Reshaping a nanobody against a plant TIR domain

The surface covered by this nanobody is a largely hydrophobic patch of β-strands, bordered by loops that carry tyrosine, tryptophan and arginine side chains. It belongs to a TIR domain-containing protein from rosids.

Target sequence: MEAIKDSAATIAVISRRYADSRWCLEELARVVEYRKLLLPVFYQVDPSHVRKQKGPFEQDFLNLEERFGVEKVARWRRAMEKAGGISGWDSRIWE

Starting nanobody: QVKLQESGGGLVQPGGSLRLSCASSVPVSSIIVVGWYRQAPGKQRELVAGITRRGNIYYADSVKGRFTISRDDAKNTVFLQMNSLTTEDTAVYYCNAIYDEGGDPHDYWGQGTQVTVSS

Predicted starting complex, target first:
Amino acid sequence: MEAIKDSAATIAVISRRYADSRWCLEELARVVEYRKLLLPVFYQVDPSHVRKQKGPFEQDFLNLEERFGVEKVARWRRAMEKAGGISGWDSRIWE
Amino acid sequence: QVKLQESGGGLVQPGGSLRLSCASSVPVSSIIVVGWYRQAPGKQRELVAGITRRGNIYYADSVKGRFTISRDDAKNTVFLQMNSLTTEDTAVYYCNAIYDEGGDPHDYWGQGTQVTVSS
């Protein structure tokens, strides 16, 4: 409990495989829910696809919904939506 | 496998300075982002400063104006210059690199270096 309150700002490199692991999504959800500073790096993905869970993420989220149910995955979708709306660093621009 | 080696920690009085180094086994110019994190006893590891491959820089509010992150491609090293240290800066400092391995970014961590700010 204390560790959650003291959660630090973090760098999240969001790549096309980010939603392969529920661990990444769980960690992102905690950062967003505790309103900690999040510094996203959109690595070879479109931030709008992160925000809307489309493109490379679309099938991943459908698979997650089959495995964990829509209600549980909605939490992860909200986290992705918030992260995709933050001003971060888009690798396609700075490469 | 990326290997990171931190150095430069130690004991310093309040108001003092230290310079941390993170030496990398791969070119630092090829790392997506390098972050300096710290963890004090009983606390979560927190991001202190970060620098991307292109040179975009982040500082946590608690260190802004006192700490400077920099990258030296020739030395394959990322530095954290820490000035005006206070006891609140006491922690183990970790270097983290996020590196693209065949299209899939992975993070790597050094072993940490202790910084102790005490009278």

Nothing here has been measured in the laboratory: structures and effects on binding alike are computed. Numbering is sequential along each chain, with no antibody scheme applied.

In the starting model, the binder's CDR1 and framework lie over target Ala9, Ile11 and Val13. CDR2 meets target Leu37, Leu39, Trp89 and Trp94, while CDR3 reaches Val13, Ser15, Arg17 and Tyr43. Each design makes one swap in the reference, meaning the best binder so far, and is compared with it.

1. The swap p.Ile32Met alters a CDR1 residue that rests against target Val13 and Tyr43. The predicted change in binding is a decrease, so the starting nanobody remains the reference. No reliable pose emerges to show the new contacts, but flexible methionine may fit this hydrophobic spot less well than compact, β-branched isoleucine.

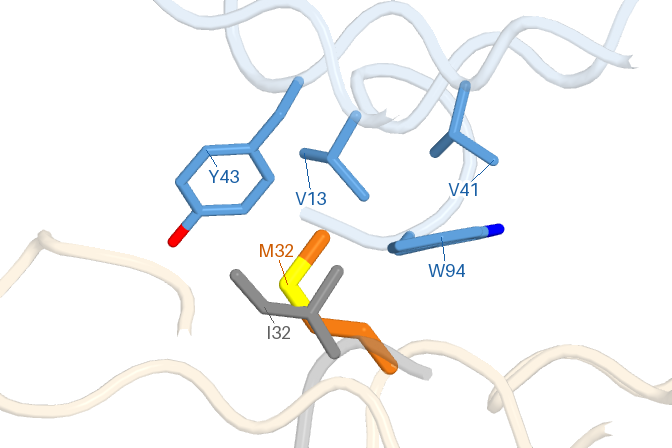
The p.Ile32Met swap, with the old side chain in gray, the new one in orange, and target Val13, Val41, Tyr43 and Trp94 in blue. Dashes in these pictures mark polar contacts in a single prediction; the description keeps to bonds found in a majority of the models.

2. In CDR3, p.Pro105Asp replaces a proline lying against target Val13, Ser15 and Tyr43. This design is predicted to engage the target less strongly than the reference and is set aside. Its placement is uncertain, though a charge beside valine and the loss of proline's rigidity could both be costly.

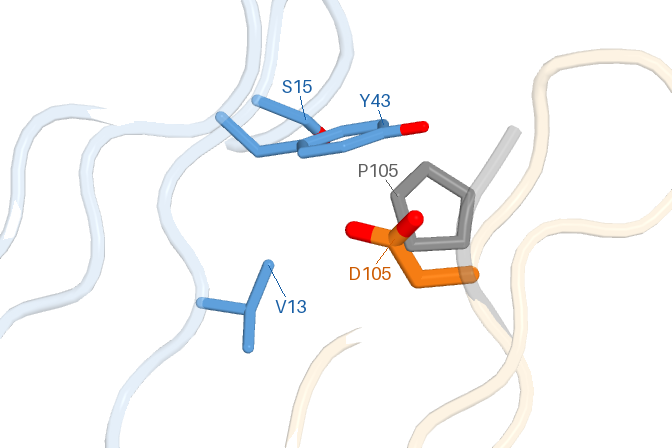
The p.Pro105Asp swap beside target Val13, Ser15 and Tyr43.

3. Binder Asn56, in CDR2, leans on target Trp89. Following p.Asn56Arg, the nanobody is expected to bind about as tightly as the reference, which is retained. Arginine can stack on aromatic rings, but the modelled pose is too doubtful to say whether it does so here.

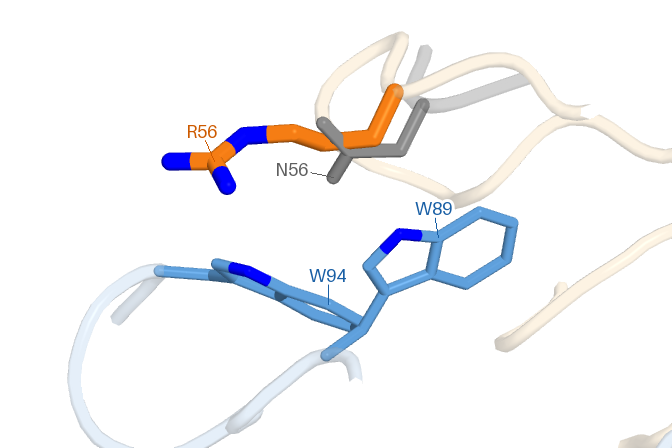
The p.Asn56Arg swap with target Trp89 and Trp94.

4. The swap p.Ile57Met changes the next CDR2 residue, which only grazes target Trp89. Its computed effect on binding is neutral, and it is not kept. Methionine makes the same marginal contact, suggesting that neither side chain contributes much.

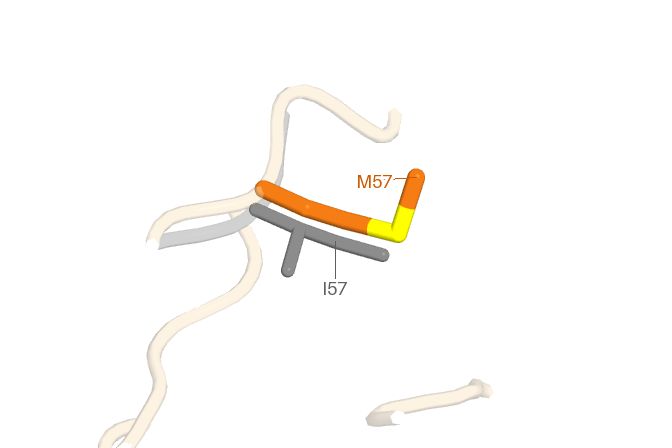
The p.Ile57Met swap, with no target residue near enough to draw.

5. With p.Ile32Trp, a large aromatic ring replaces the CDR1 isoleucine that touches target Val13 and Tyr43. The prediction is a decrease in binding, and isoleucine stays. The new contacts cannot be assigned with confidence. Taken with the methionine result, this suggests that shape matters here as well as hydrophobicity.

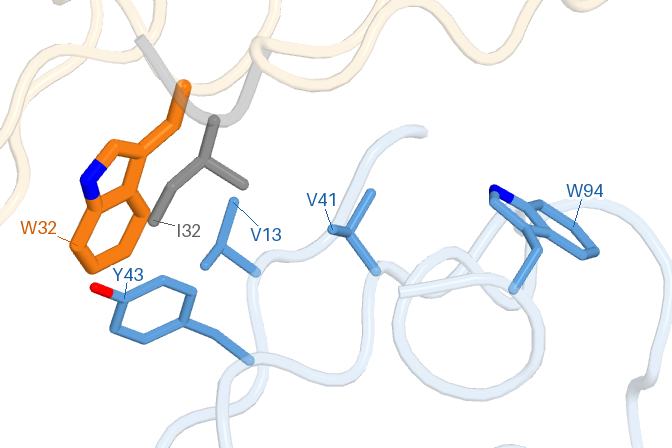
The p.Ile32Trp swap among target Val13, Val41, Tyr43 and Trp94.

6. Binder Asp100, in CDR3, sits against target Tyr43 and forms a hydrogen bond with it. The p.Asp100Ser design is modelled as engaging the target less strongly than the reference and is dropped. It yields no dependable pose; serine may be too short, or too weak an acceptor, to stand in for the carboxylate.

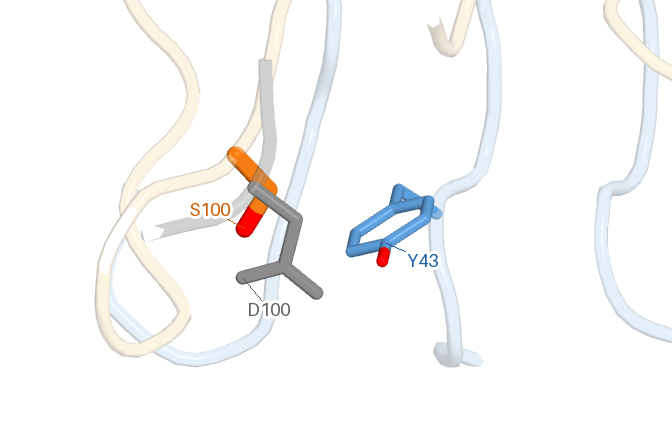
The p.Asp100Ser swap next to target Tyr43.

7. At the same position, p.Asp100Tyr gives target Tyr43 an aromatic neighbour in place of its acidic hydrogen-bond partner. After this swap the nanobody is expected to bind less tightly, so aspartate remains. The geometry is again unresolved, but a larger packing surface apparently does not make up for the carboxylate.

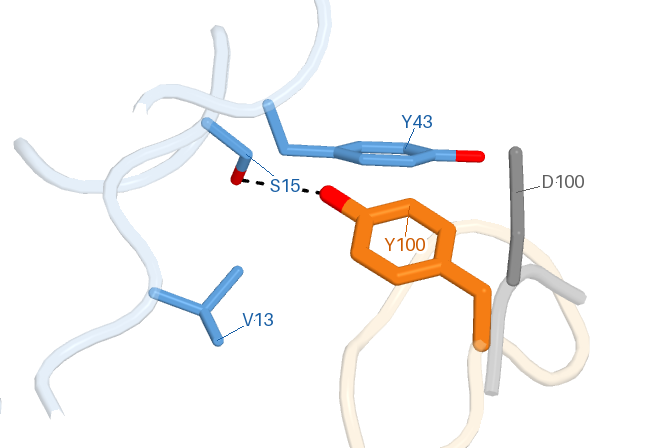
The p.Asp100Tyr swap with target Val13, Ser15 and Tyr43.

8. The swap p.Ile98Leu moves the branch point of a CDR3 side chain in contact with target Val13. The computed effect on binding is unfavorable, and the reference stands. There is no trustworthy pose to inspect, but because the two residues are isomers, shape or backbone preference is a likelier cause than size.

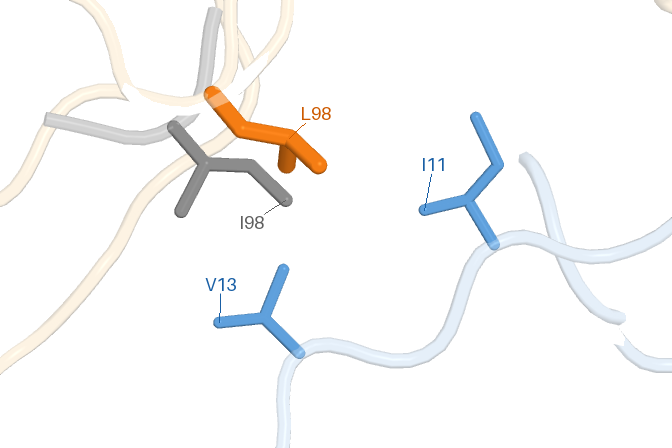
The p.Ile98Leu swap near target Ile11 and Val13.

9. In CDR2, p.Arg54Gly removes a side chain that lies against target Trp94 and hydrogen-bonds to its backbone. The predicted change in binding is a large increase, and this design becomes the reference. Gly54 hardly reaches Trp94, yet binder Ile32 and Thr52 now pack against that tryptophan, and binder Asn56 gains a hydrogen bond to it. Less bulk, or glycine's greater backbone freedom, probably lets Trp94 settle closer to the rest of the nanobody.

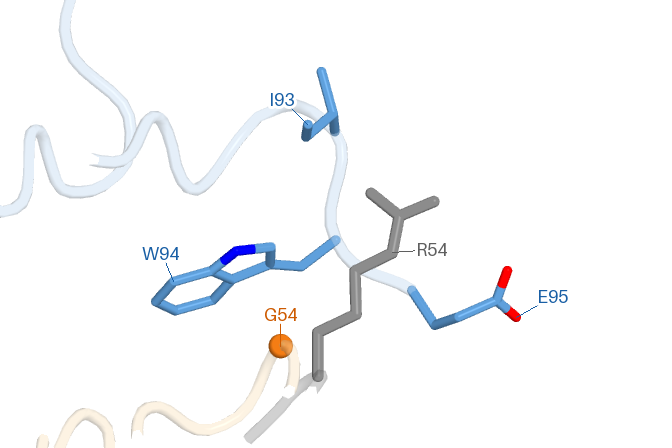
The p.Arg54Gly swap beside target Ile93, Trp94 and Glu95.

10. With Gly54 in place, p.Asn56Gly removes the CDR2 amide that contacts target Trp89 and hydrogen-bonds to Trp94. This design is predicted to engage the target more strongly than the reference and replaces it, carrying both glycines forward. Gly56 loses the hydrogen bond and merely brushes Trp89, so its contacts do not explain the gain. A more relaxed turn in the loop is one possibility.

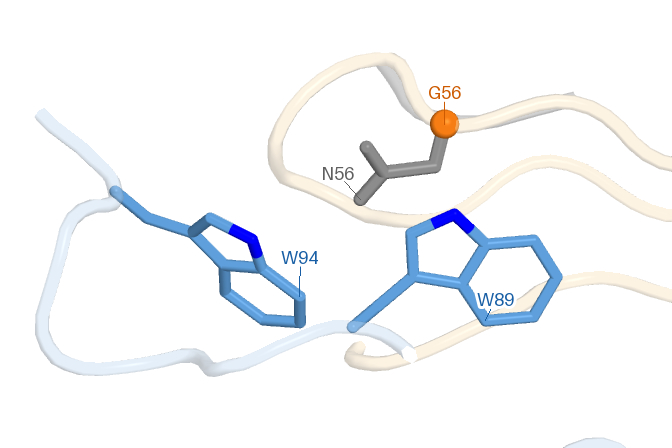
The p.Asn56Gly swap with target Trp89 and Trp94.

11. In the new reference, Arg53 of CDR2 rests on target Trp94. Following p.Arg53Ser, the nanobody is expected to bind less tightly, and arginine is kept. Serine scarcely reaches the tryptophan, which suggests that the long, cationic side chain supplies a useful contact.

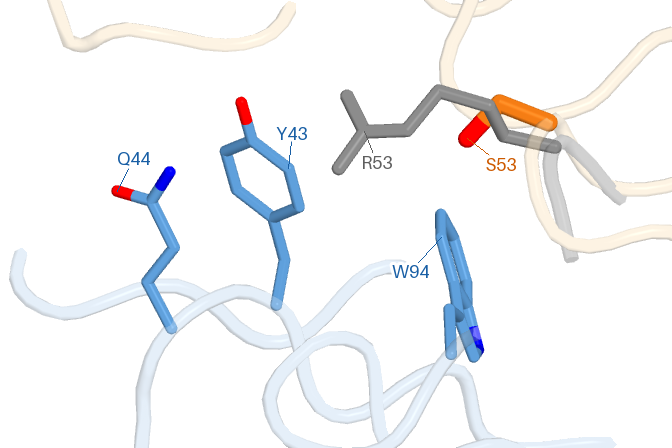
The p.Arg53Ser swap near target Tyr43, Gln44 and Trp94.

12. The swap p.Asp107Ser removes a CDR3 charge that has no persistent contact with the target. Its effect on binding is computed to be neutral, leaving the reference unchanged. Serine also finds no lasting partner, as befits a position outside the interface.

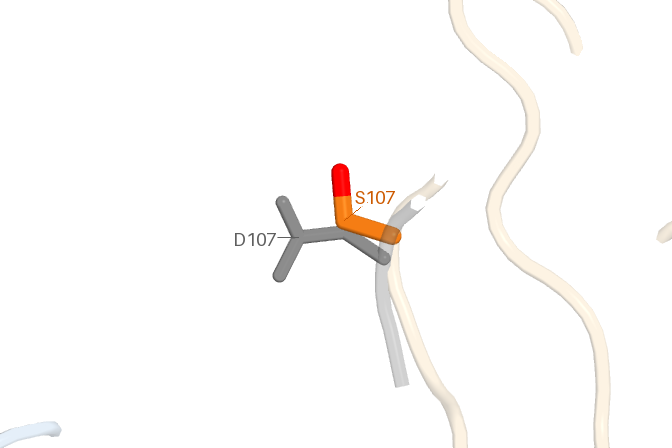
The p.Asp107Ser swap, with no target residue close enough to show.

13. Binder Pro105 now touches target Val13 and Ser15, and p.Pro105Ala replaces its ring with a methyl group. Predicted binding decreases, so proline stays. Alanine keeps only the Val13 contact, the pose shifts, and binder Ile32, Thr52 and Arg53 all lose their packing against target Trp94. Since aspartate also fares worse here, the proline ring may brace CDR3 and help orient the whole nanobody.

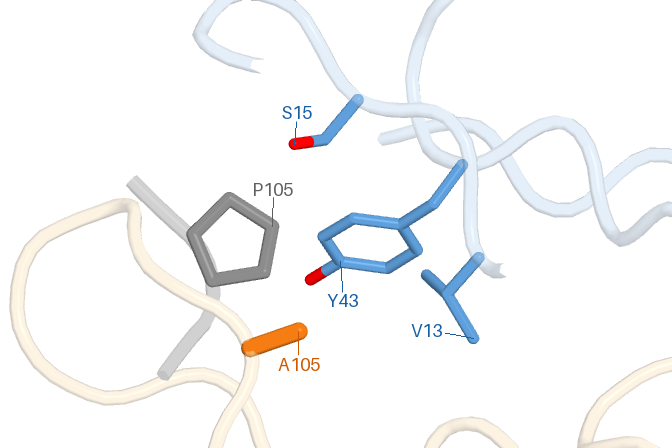
The p.Pro105Ala swap beside target Val13, Ser15 and Tyr43.

14. The swap p.Arg53Met puts a long, uncharged side chain in place of the CDR2 arginine lying on target Trp94. This design is modelled as engaging the target less strongly than the reference and is discarded. Methionine still contacts Trp94, but binder Ile32 no longer does. Together with the serine result, this points to a role for the guanidinium group, perhaps a cation–π interaction that positions the ring.

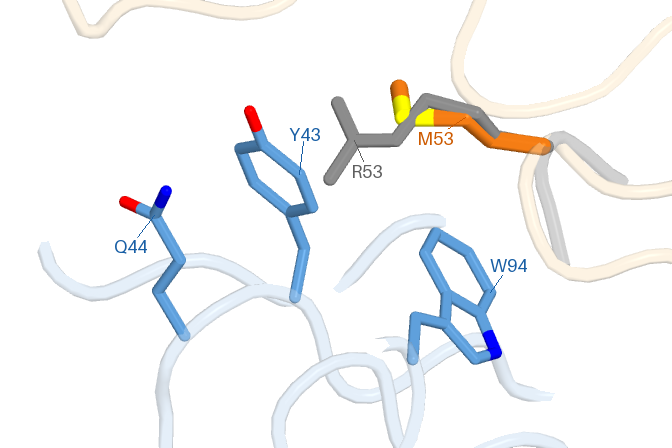
The p.Arg53Met swap with target Tyr43, Gln44 and Trp94.

15. In CDR3, p.Asp100Asn converts the carboxylate hydrogen-bonded to target Tyr43 into an amide of similar size. The resulting nanobody is expected to bind less tightly, and the reference holds. Asparagine preserves the packing but loses the hydrogen bond. Read alongside serine and tyrosine, it suggests that Tyr43 is best served by a charged acceptor.

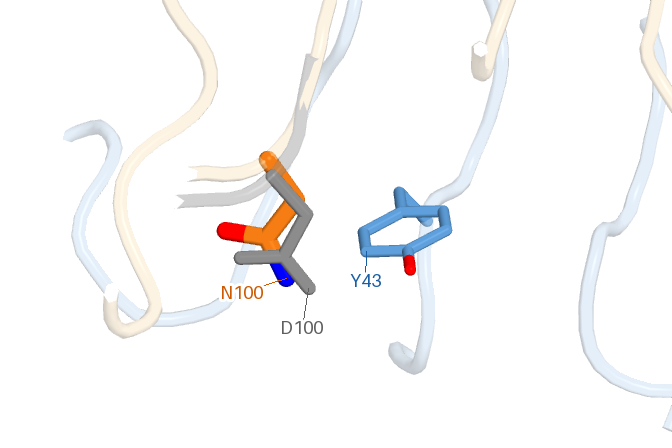
The p.Asp100Asn swap next to target Tyr43.

16. The swap p.Gly54Asp adds a short acidic side chain where CDR2 only skims target Trp94. The computed effect on binding is strongly unfavorable, and glycine is retained. Aspartate both packs against Trp94 and hydrogen-bonds to it, so its contacts alone do not account for the loss. As with arginine, a side chain here may hinder the loop's preferred shape, and desolvating the acid could add to the cost.

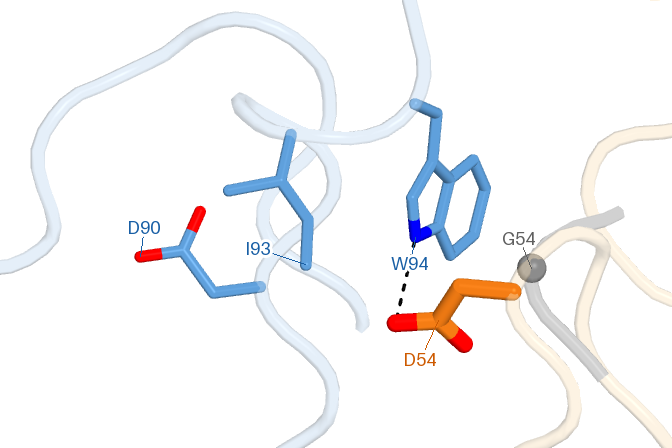
The p.Gly54Asp swap near target Asp90, Ile93 and Trp94.

The best binder overall is design 10, which combines p.Arg54Gly and p.Asn56Gly. Its predicted binding is far better than that of the starting nanobody, although confidence in the modelled interface is only moderate.

Final sequence: QVKLQESGGGLVQPGGSLRLSCASSVPVSSIIVVGWYRQAPGKQRELVAGITRGGGIYYADSVKGRFTISRDDAKNTVFLQMNSLTTEDTAVYYCNAIYDEGGDPHDYWGQGTQVTVSS

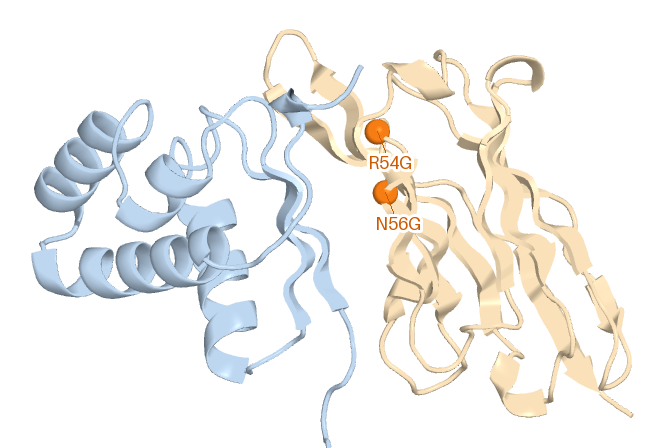
The final complex, with the target in pale blue, the binder in pale orange, and the sites of p.Arg54Gly and p.Asn56Gly as orange spheres.

Against this target, the predictions favor closely fitted hydrophobic residues around target Val13: isoleucine at binder positions 32 and 98, and proline at 105. They favor aspartate at 100 to hydrogen-bond with target Tyr43, and arginine at 53 to lie against target Trp94. At 54 and 56 they prefer glycine, even over side chains that make direct hydrogen bonds.

The modelled interface also includes binder Val33 and Leu47 on target Ile11, binder Thr52 on target Trp89 and Trp94, and binder Tyr58 on target Ala9, Leu37, Leu39 and Trp89. A salt bridge joins binder Asp104 to target Arg17. These positions are not varied, so their best side chains remain unknown, while the swaps tried at 57 and 107 make little predicted difference. The predictions argue against enlarging Ile32, reshaping Ile98, replacing Pro105, neutralizing Arg53 or Asp100 and, above all, placing a charged side chain at position 54.